Client: A tyrosine near the end of a helix is the only aromatic residue in this site. The target is a chemoreceptor zinc-binding domain-containing protein from Hymenobacter, and I have a 66-residue minibinder for it.

Target: MGAGLAVRGKGEETGPGGRPGKSSPKPGGTQCGIGLTPVAAAARRAALPTPMDEDLKREFEAARLKHILFKARLRSFLYGNDGNETPVRSADECPLGEWIRDVALPRFGRYPETRQLDQTHRRVHDEANRLMDLHQAGRADEAMRGLRAINPLTEEVLGLLNTLEHKLRKEAR

Starting design: NERDYLAREARRFFEQFRRDRRERRRRRRLLGRGYSSSDEEEEEEEEEDQEEEEFQRFLRRYRRAQ

A model of the two together, with the target as the first chain:
């Protein structure tokens, strides 16, 4: 009887409050001969969002929602509901999988986290297929218990999305 | 508008999950303890509650970050 370790996931929402990144580390002296001090100008640019930064934020928000949808669809099937199995069974037909293929790999493939995301996402679907097969073979309790084994993989997908977004938005500043 | 669509779909599935969870618990109570261990039923219900809490926290984070 494998009672899963009922660890409440990380409350990913409560990172420590403000970062102490208010310091302007650049020495002021040699960078500028214009009207603004180099330190003040650099600090203002680093703090302001850019159009690229806002686009990246929107892309990764949608990607995380696509991941949430996958989890919801899988759970719904395992509870006995009907629907389109394809987005659950096929990594390539999953909305997050489509985004990885059409957006993340072409645009962000320079980061190793992008390939790790693709790989881990495929593993999630391998496991999801196993659970769906168990369920459809009448082994519903085994399939439901298998959700515990899939959770670390789905958390890894989220972590990779968060890491990749952080790196890309930092580079875009 | 993709984000609004995704959020509506996620809400719809989550509402279905709540309904399914209530039905599963009702069915267990109707079948009584003669058919299954009560410890196993309690453990399964705890896991369902934890999954709902994780899912709700996940959704609140993304709604708040909007």
């Amino acid at each position: 009887m494998g009672a899963g370790l009922a660890v409440r996931g990380k409350g990913e929402e409560t990172g420590p409050g403000g970062r102490p990144g208010k310091s302007s580390p650049k020495p002021g002296g040699t960078q500028c001969g214009i009207g603004l001090t180099p330190v003040a100008a650099a600090a203002r640019r680093a703090a302001l969002p850019t159009p690229m930064d806002e686009d990246l934020k929107r892309e990764f928000e949608a990607a995380r929602l696509k991941h949430i949808l996958f989890k919801a669809r899988l759970r719904s099937f395992l509870y006995g509901n009907d629907g389109n199995e394809t987005p659950v069974r096929s990594a390539d037909e999953c909305p997050l999988g489509e985004w990885i293929r059409d957006v993340a790999l072409p645009r962000f493939g320079r980061y190793p986290e992008t390939r790790q995301l693709d790989q881990t996402h495929r593993r999630v679907h391998d496991e999801a297929n196993r659970l769906m097969d168990l369920h459809q073979a009448g082994r519903a309790d085994e399939a439901m218990r298998g959700l515990r084994a899939i959770n670390p993989l789905t958390e890894e997908v989220l972590g990779l999305l968060n890491t990749l977004e952080h790196k890309l938005r930092k580079e875009a500043r | 508008n993709e984000r609004d669509y995704l959020a509506r779909e996620a809400r719809r599935f989550f509402e279905q999950f709540r309904r399914d969870r209530r039905e599963r618990r009702r069915r267990r109570r109707l079948l009584g303890r003669g058919y299954s261990s009560s410890d196993e039923e309690e453990e399964e219900e705890e896991e369902e509650d934890q999954e709902e809490e994780e899912f709700q926290r996940f959704l609140r984070r993304y709604r708040r970050a909007q």

Consultant: That tyrosine is the target's Y79. Its helix also displays nonpolar I68, L69 and A72 among basic K66, R73 and R75, and the binder meets it with two helices. All structures and outcomes here are computed, not measured.

Client: What does the replacement F13E do? The binder's F13, in helix 1, rests against the target's A72, R73 and S76.

Consultant: It is predicted to impair binding severely, and the binder can no longer be placed reliably. Glutamate probably puts a charge where A72 needs nonpolar cover. F13 stays.

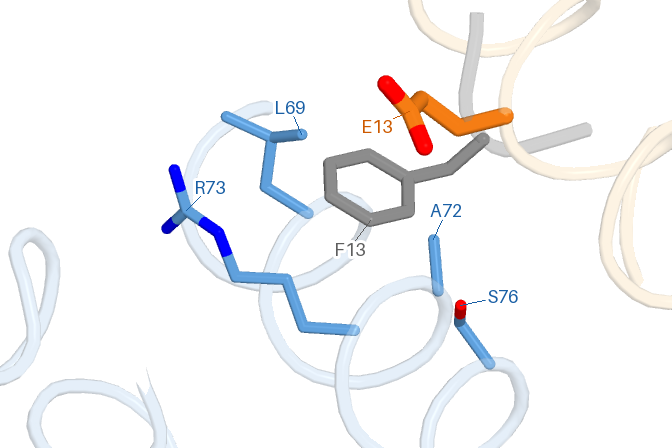
F13E laid onto the earlier pose near target L69, A72, R73 and S76, with the old side chain gray, the new one orange and target residues blue. These views use one predicted model apiece and draw its polar contacts as dashes; a bond that most other predictions lack is treated as absent in the text.

Client: And E51K? In helix 2, E51 forms a salt bridge with the target's R75.

Consultant: That design underperforms in silico, and its position on the target is uncertain. Lysine likely turns an attraction to R75 into repulsion, so E51 is kept.

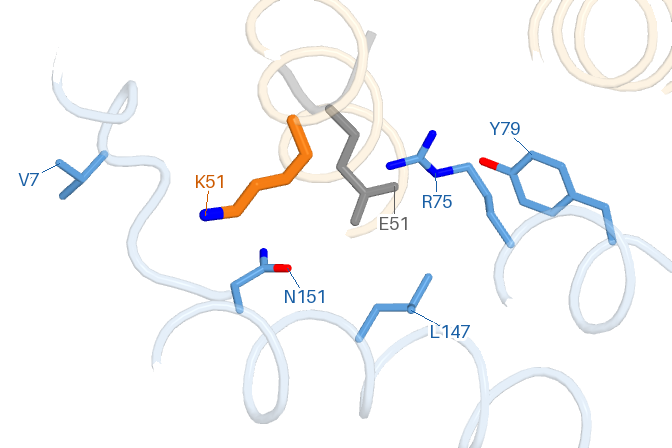
E51K laid onto the earlier pose, with target R75, Y79 and L147.

Client: In helix 1, A10 only grazes the target's L69. How does A10L fare?

Consultant: It is superior by the score and becomes the best design so far. Leucine settles against the target's I68 and L69, presumably burying greasy surface that alanine is too short to cover.

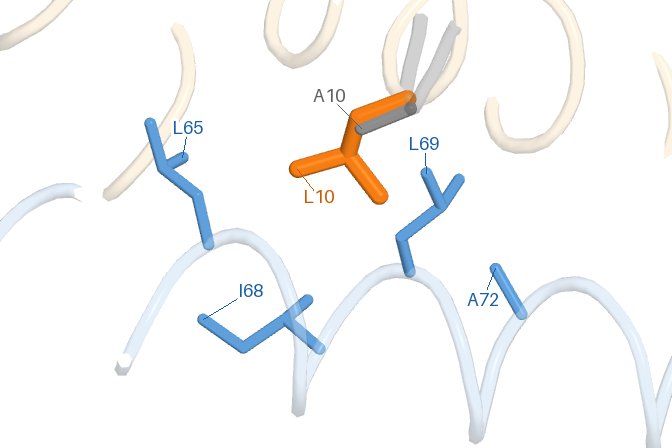
A10L with target L65, I68, L69 and A72.

Client: What about E44D in helix 2, where E44 brushes the target's R148?

Consultant: Predicted binding is essentially unchanged from the A10L design, so E44 remains. Aspartate only skims the target's R145 and R148. One loosely engaged acid seems as good as another.

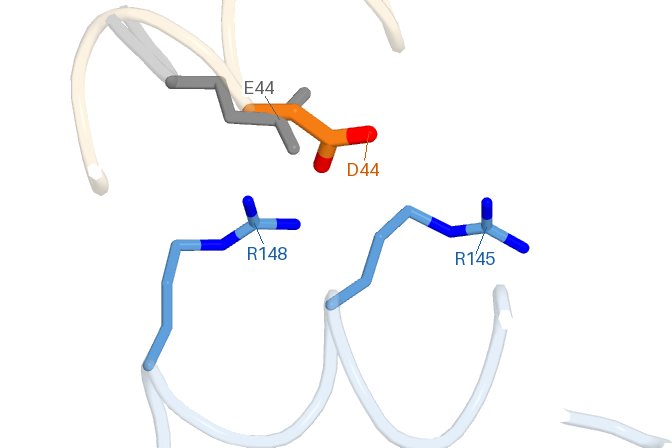
E44D with target R145 and R148.

Client: E48, on the same helix, has faint contact with the target's Y79. What happens with E48A?

Consultant: This design outperforms the best so far in silico, and A48 joins L10. The alanine makes no lasting target contact. Elsewhere, binder R24 gains a salt bridge to target D141, while binder Q16 loses its hydrogen bond to target S76. Removing a charge beside Y79 may help, but the contacts do not settle the reason.

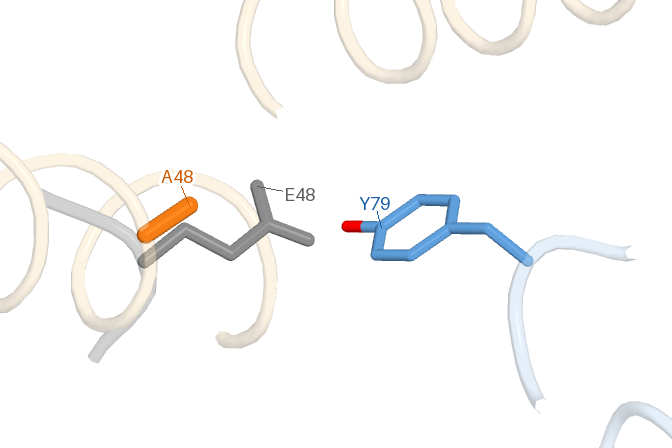
E48A with target Y79.

Client: How about E40K? E40, also in helix 2, lies at the fringe of the target's R145.

Consultant: The design comes out level by the score, and the replacement is not kept. Lysine brings a like charge close to R145, but this spot may be exposed enough for water to screen it.

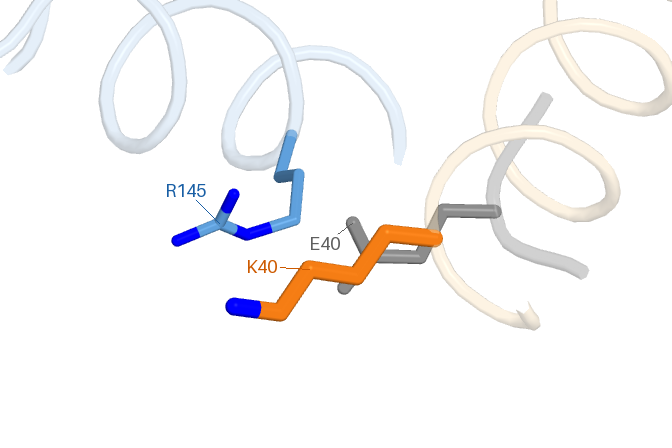
E40K with target R145.

Client: In helix 1, L6 nestles against the target's A62, L65 and K66. What does L6Q give?

Consultant: The replacement is predicted to impair binding, so leucine stays. Glutamine contacts the target's L65 and L69 but leaves A62 and K66, and binder R3 loses a salt bridge with target E61. A polar amide is probably a poor match for the hydrocarbon surface here, which includes the stem of K66.

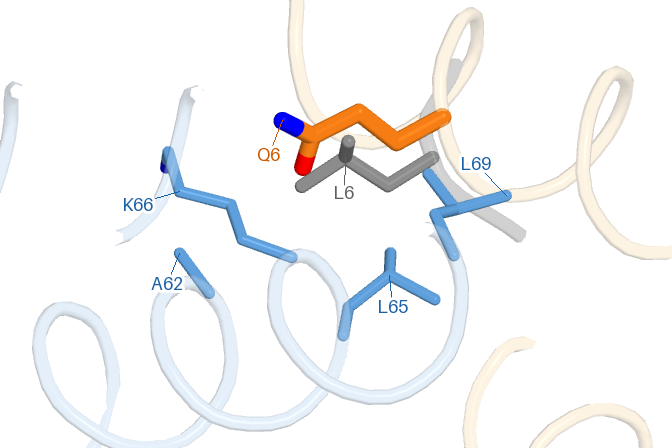
L6Q with target A62, L65, K66 and L69.

Client: Further along that helix, R21 makes only glancing contact with the target's Y79. And R21N?

Consultant: It is inferior by the score and is set aside. Asparagine has no persistent target contact, and the bridge from binder R24 to target D141 disappears. The cause is unclear, though asparagine favors helices less than arginine does and could loosen this stretch.

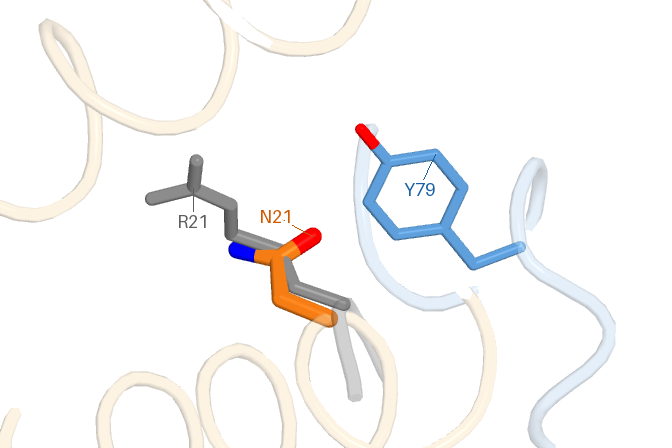
R21N with target Y79.

Client: What if L6, against the target's A62, L65 and K66, is replaced as L6T?

Consultant: The design underperforms by a wide margin in silico, with no dependable binding arrangement. Threonine is short, polar and branched near the backbone, so it likely cannot fill leucine's place. L6 is retained.

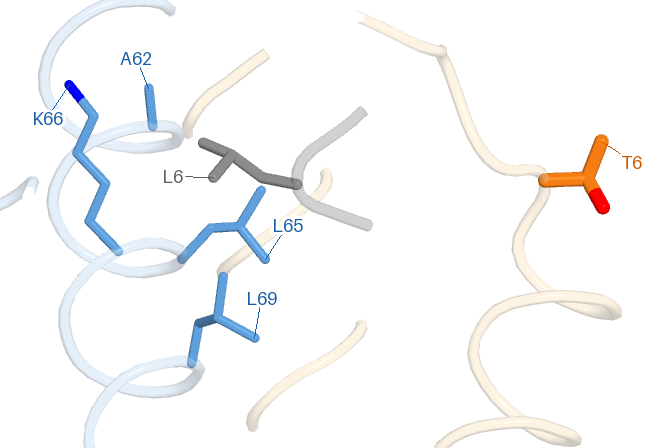
L6T laid onto the earlier pose, with target A62, L65, K66 and L69.

Client: In the best design so far, E44 lightly touches the target's Y79, M144 and R148. What does E44L do?

Consultant: It is predicted to improve binding and is carried forward with L10 and A48. The binder shifts, and leucine lies against the target's L147. In helix 1, E2 now leans on target K66, Y5 hydrogen-bonds to target R73, and E9 forms a salt bridge with that arginine. Binder R24 and E47 lose their bridges to target D141 and R148. I infer that leucine finds a nonpolar foothold that neither acid uses, reseating the whole binder.

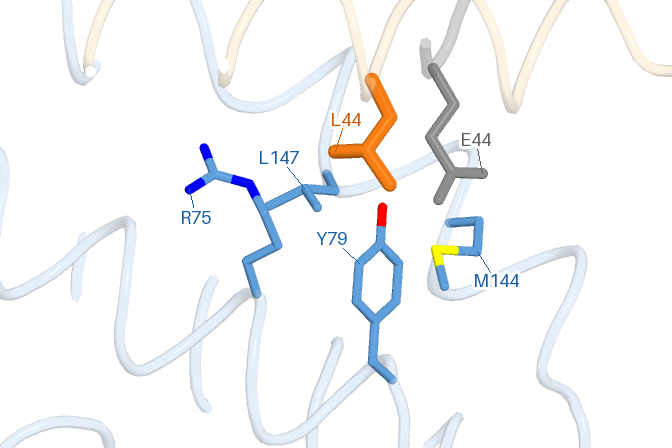
E44L with the old binder laid onto the new pose, near target R75, Y79, M144 and L147.

Client: Its neighbor E43 lies along the target's R148 and forms a salt bridge with it. How does E43L compare?

Consultant: It makes no appreciable difference in silico, and E43 stays. Leucine still lies along R148, without the charge pairing. Binder Q16 and D20 lose contacts with target N81, and binder E47 loses its bridge to target K71. Nonpolar contact with the arginine may offset some of that.

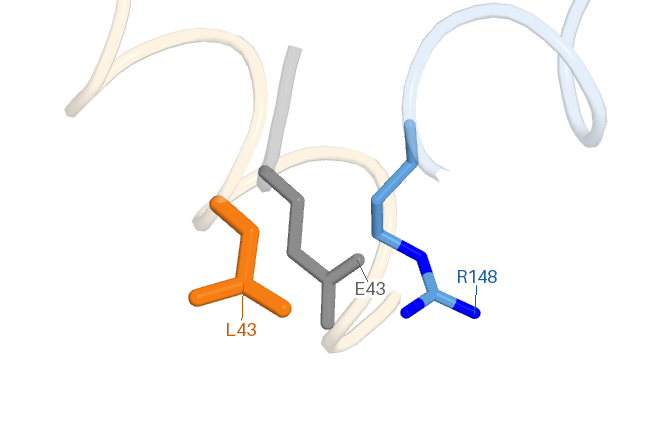
E43L with target R148.

Client: And L44D, with L44 now resting on the target's L147?

Consultant: By the score it is inferior, so L44 remains. Aspartate forms a salt bridge with the target's R148, but the binder moves and gives up the contacts that E2, Y5 and E9 gained with L44. The new bridge apparently cannot make up for the nonpolar foothold and the seating that comes with it.

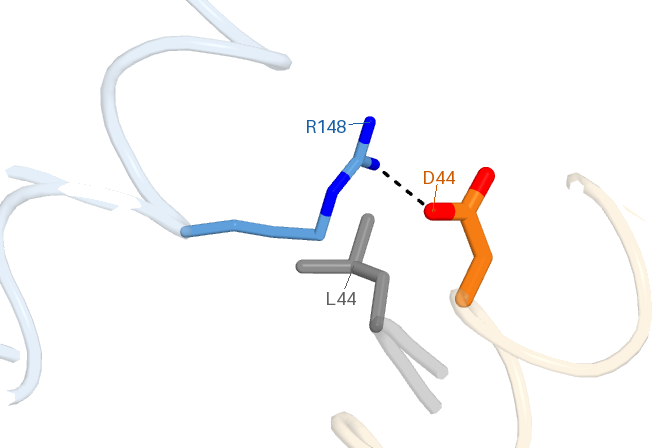
L44D with the old binder laid onto the new pose, near target R148.

Client: L10 covers the target's L65, I68 and L69 at this point. What about L10V?

Consultant: The two designs are on a par in silico, and leucine is kept. Valine still reaches I68 and L69. The binder shifts, losing those same contacts of E2, Y5 and E9, while its R3, E47 and F55 gain contacts with target E61, R148 and L65, respectively. Either nonpolar side chain seems large enough here.

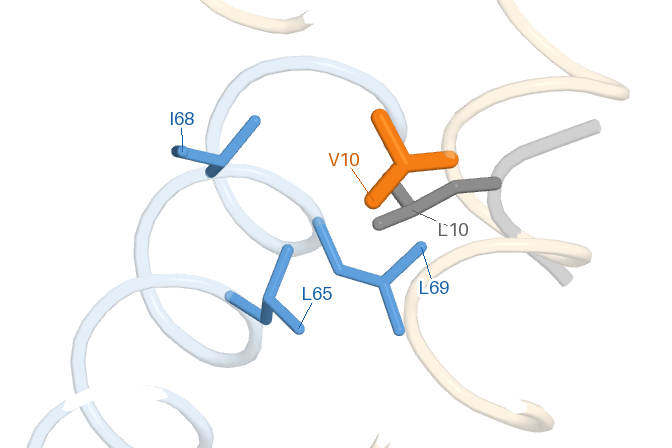
L10V with target L65, I68 and L69.

Client: L6 now sits against the target's A62 and K66. How does L6R turn out?

Consultant: It is predicted to impair binding greatly, leaving no trustworthy placement, and is dropped. Arginine would put positive charge beside K66. Like glutamine and threonine, it probably fails to supply the nonpolar fit of leucine.

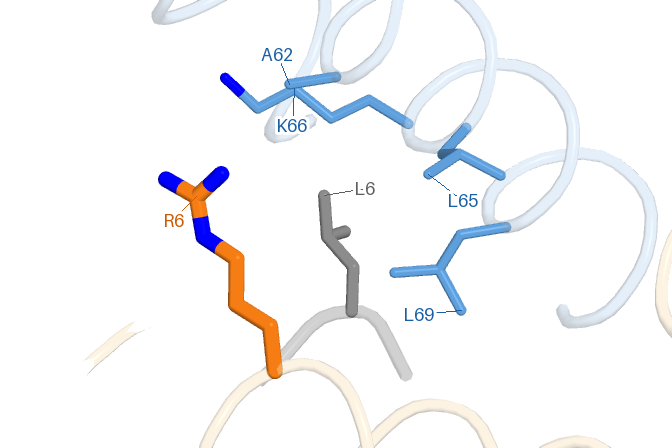
L6R laid onto the earlier pose, with target A62, L65, K66 and L69.

Client: In helix 1, E9 lies against the target's L69 and pairs with R73. What comes of E9A?

Consultant: That design is far inferior by the score, so E9 stays. Alanine scarcely reaches L69 and cannot pair with R73. The binder shifts, and its E47 loses the bridge to target K71. Glutamate likely contributes both its carbon stem and its charge, though this replacement cannot separate the two.

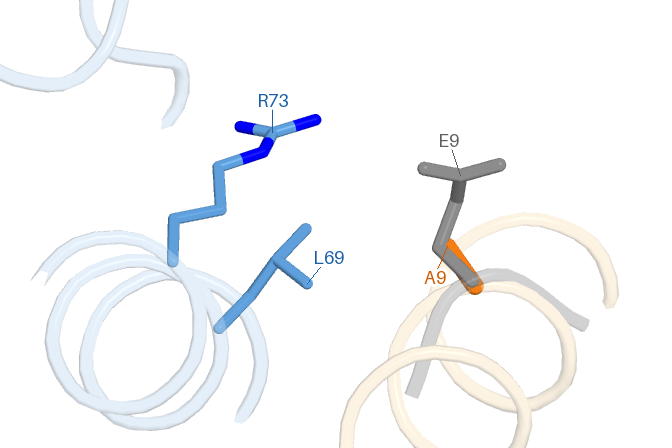
E9A with target L69 and R73.

Client: And F13L? F13 currently spans the target's L69, A72, R73 and S76.

Consultant: It outperforms the best design so far in silico and is adopted. Leucine concentrates on A72. Binder R3 gains a hydrogen bond to the backbone of target R58, E40 meets target M144, and E41 hydrogen-bonds to target Y79, though a few packing contacts are lost elsewhere. A smaller side chain may let the helices settle better while keeping the nonpolar cover that glutamate lacks.

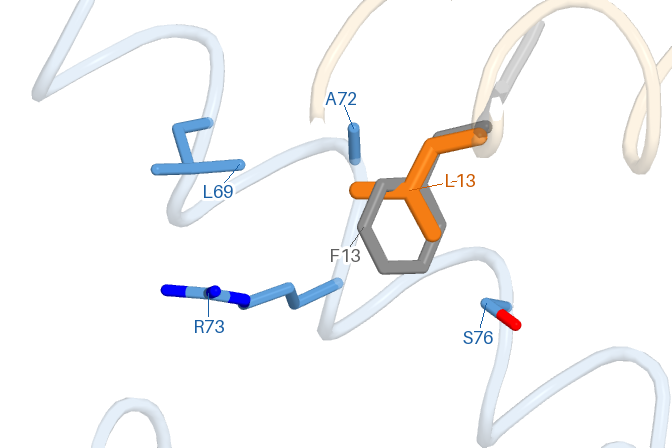
F13L with target L69, A72, R73 and S76.

Client: Which design is best overall?

Consultant: The one carrying A10L/F13L/E44L/E48A. It is far superior to the start by the score, and its interface is predicted with confidence.

Final design: NERDYLARELRRLFEQFRRDRRERRRRRRLLGRGYSSSDEEEELEEEADQEEEEFQRFLRRYRRAQ

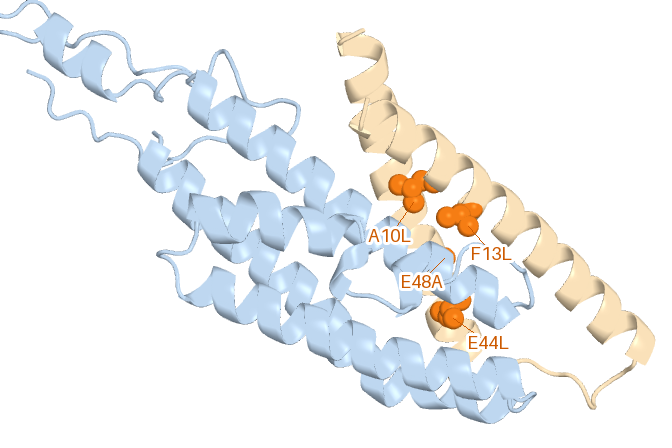
The whole final complex, with the target pale blue, the binder pale orange and side chains that differ from the start as orange spheres.

Client: So what does this target want from a binder?

Consultant: The predictions favor a nonpolar stripe along helix 1: leucine at 6 against the target's A62 and K66, leucine or valine at 10 over I68 and L69, and leucine ahead of phenylalanine at 13 over A72. In helix 2, they favor leucine at 44, which ends up among the target's R75, Y79 and L147, and alanine over glutamate at 48.

Beside that core, they favor glutamates at 9 and 51, pairing with the target's R73 and with K71 and R75. Binder F17, D20 and R24 surround the target's Y79 in the final model, though their importance is untested. Positions 40 and 43 tolerate the replacements tried.

The predictions argue against polar or charged side chains at 6, an acid at 13 or 44, alanine at 9, asparagine at 21 and positive charge at 51.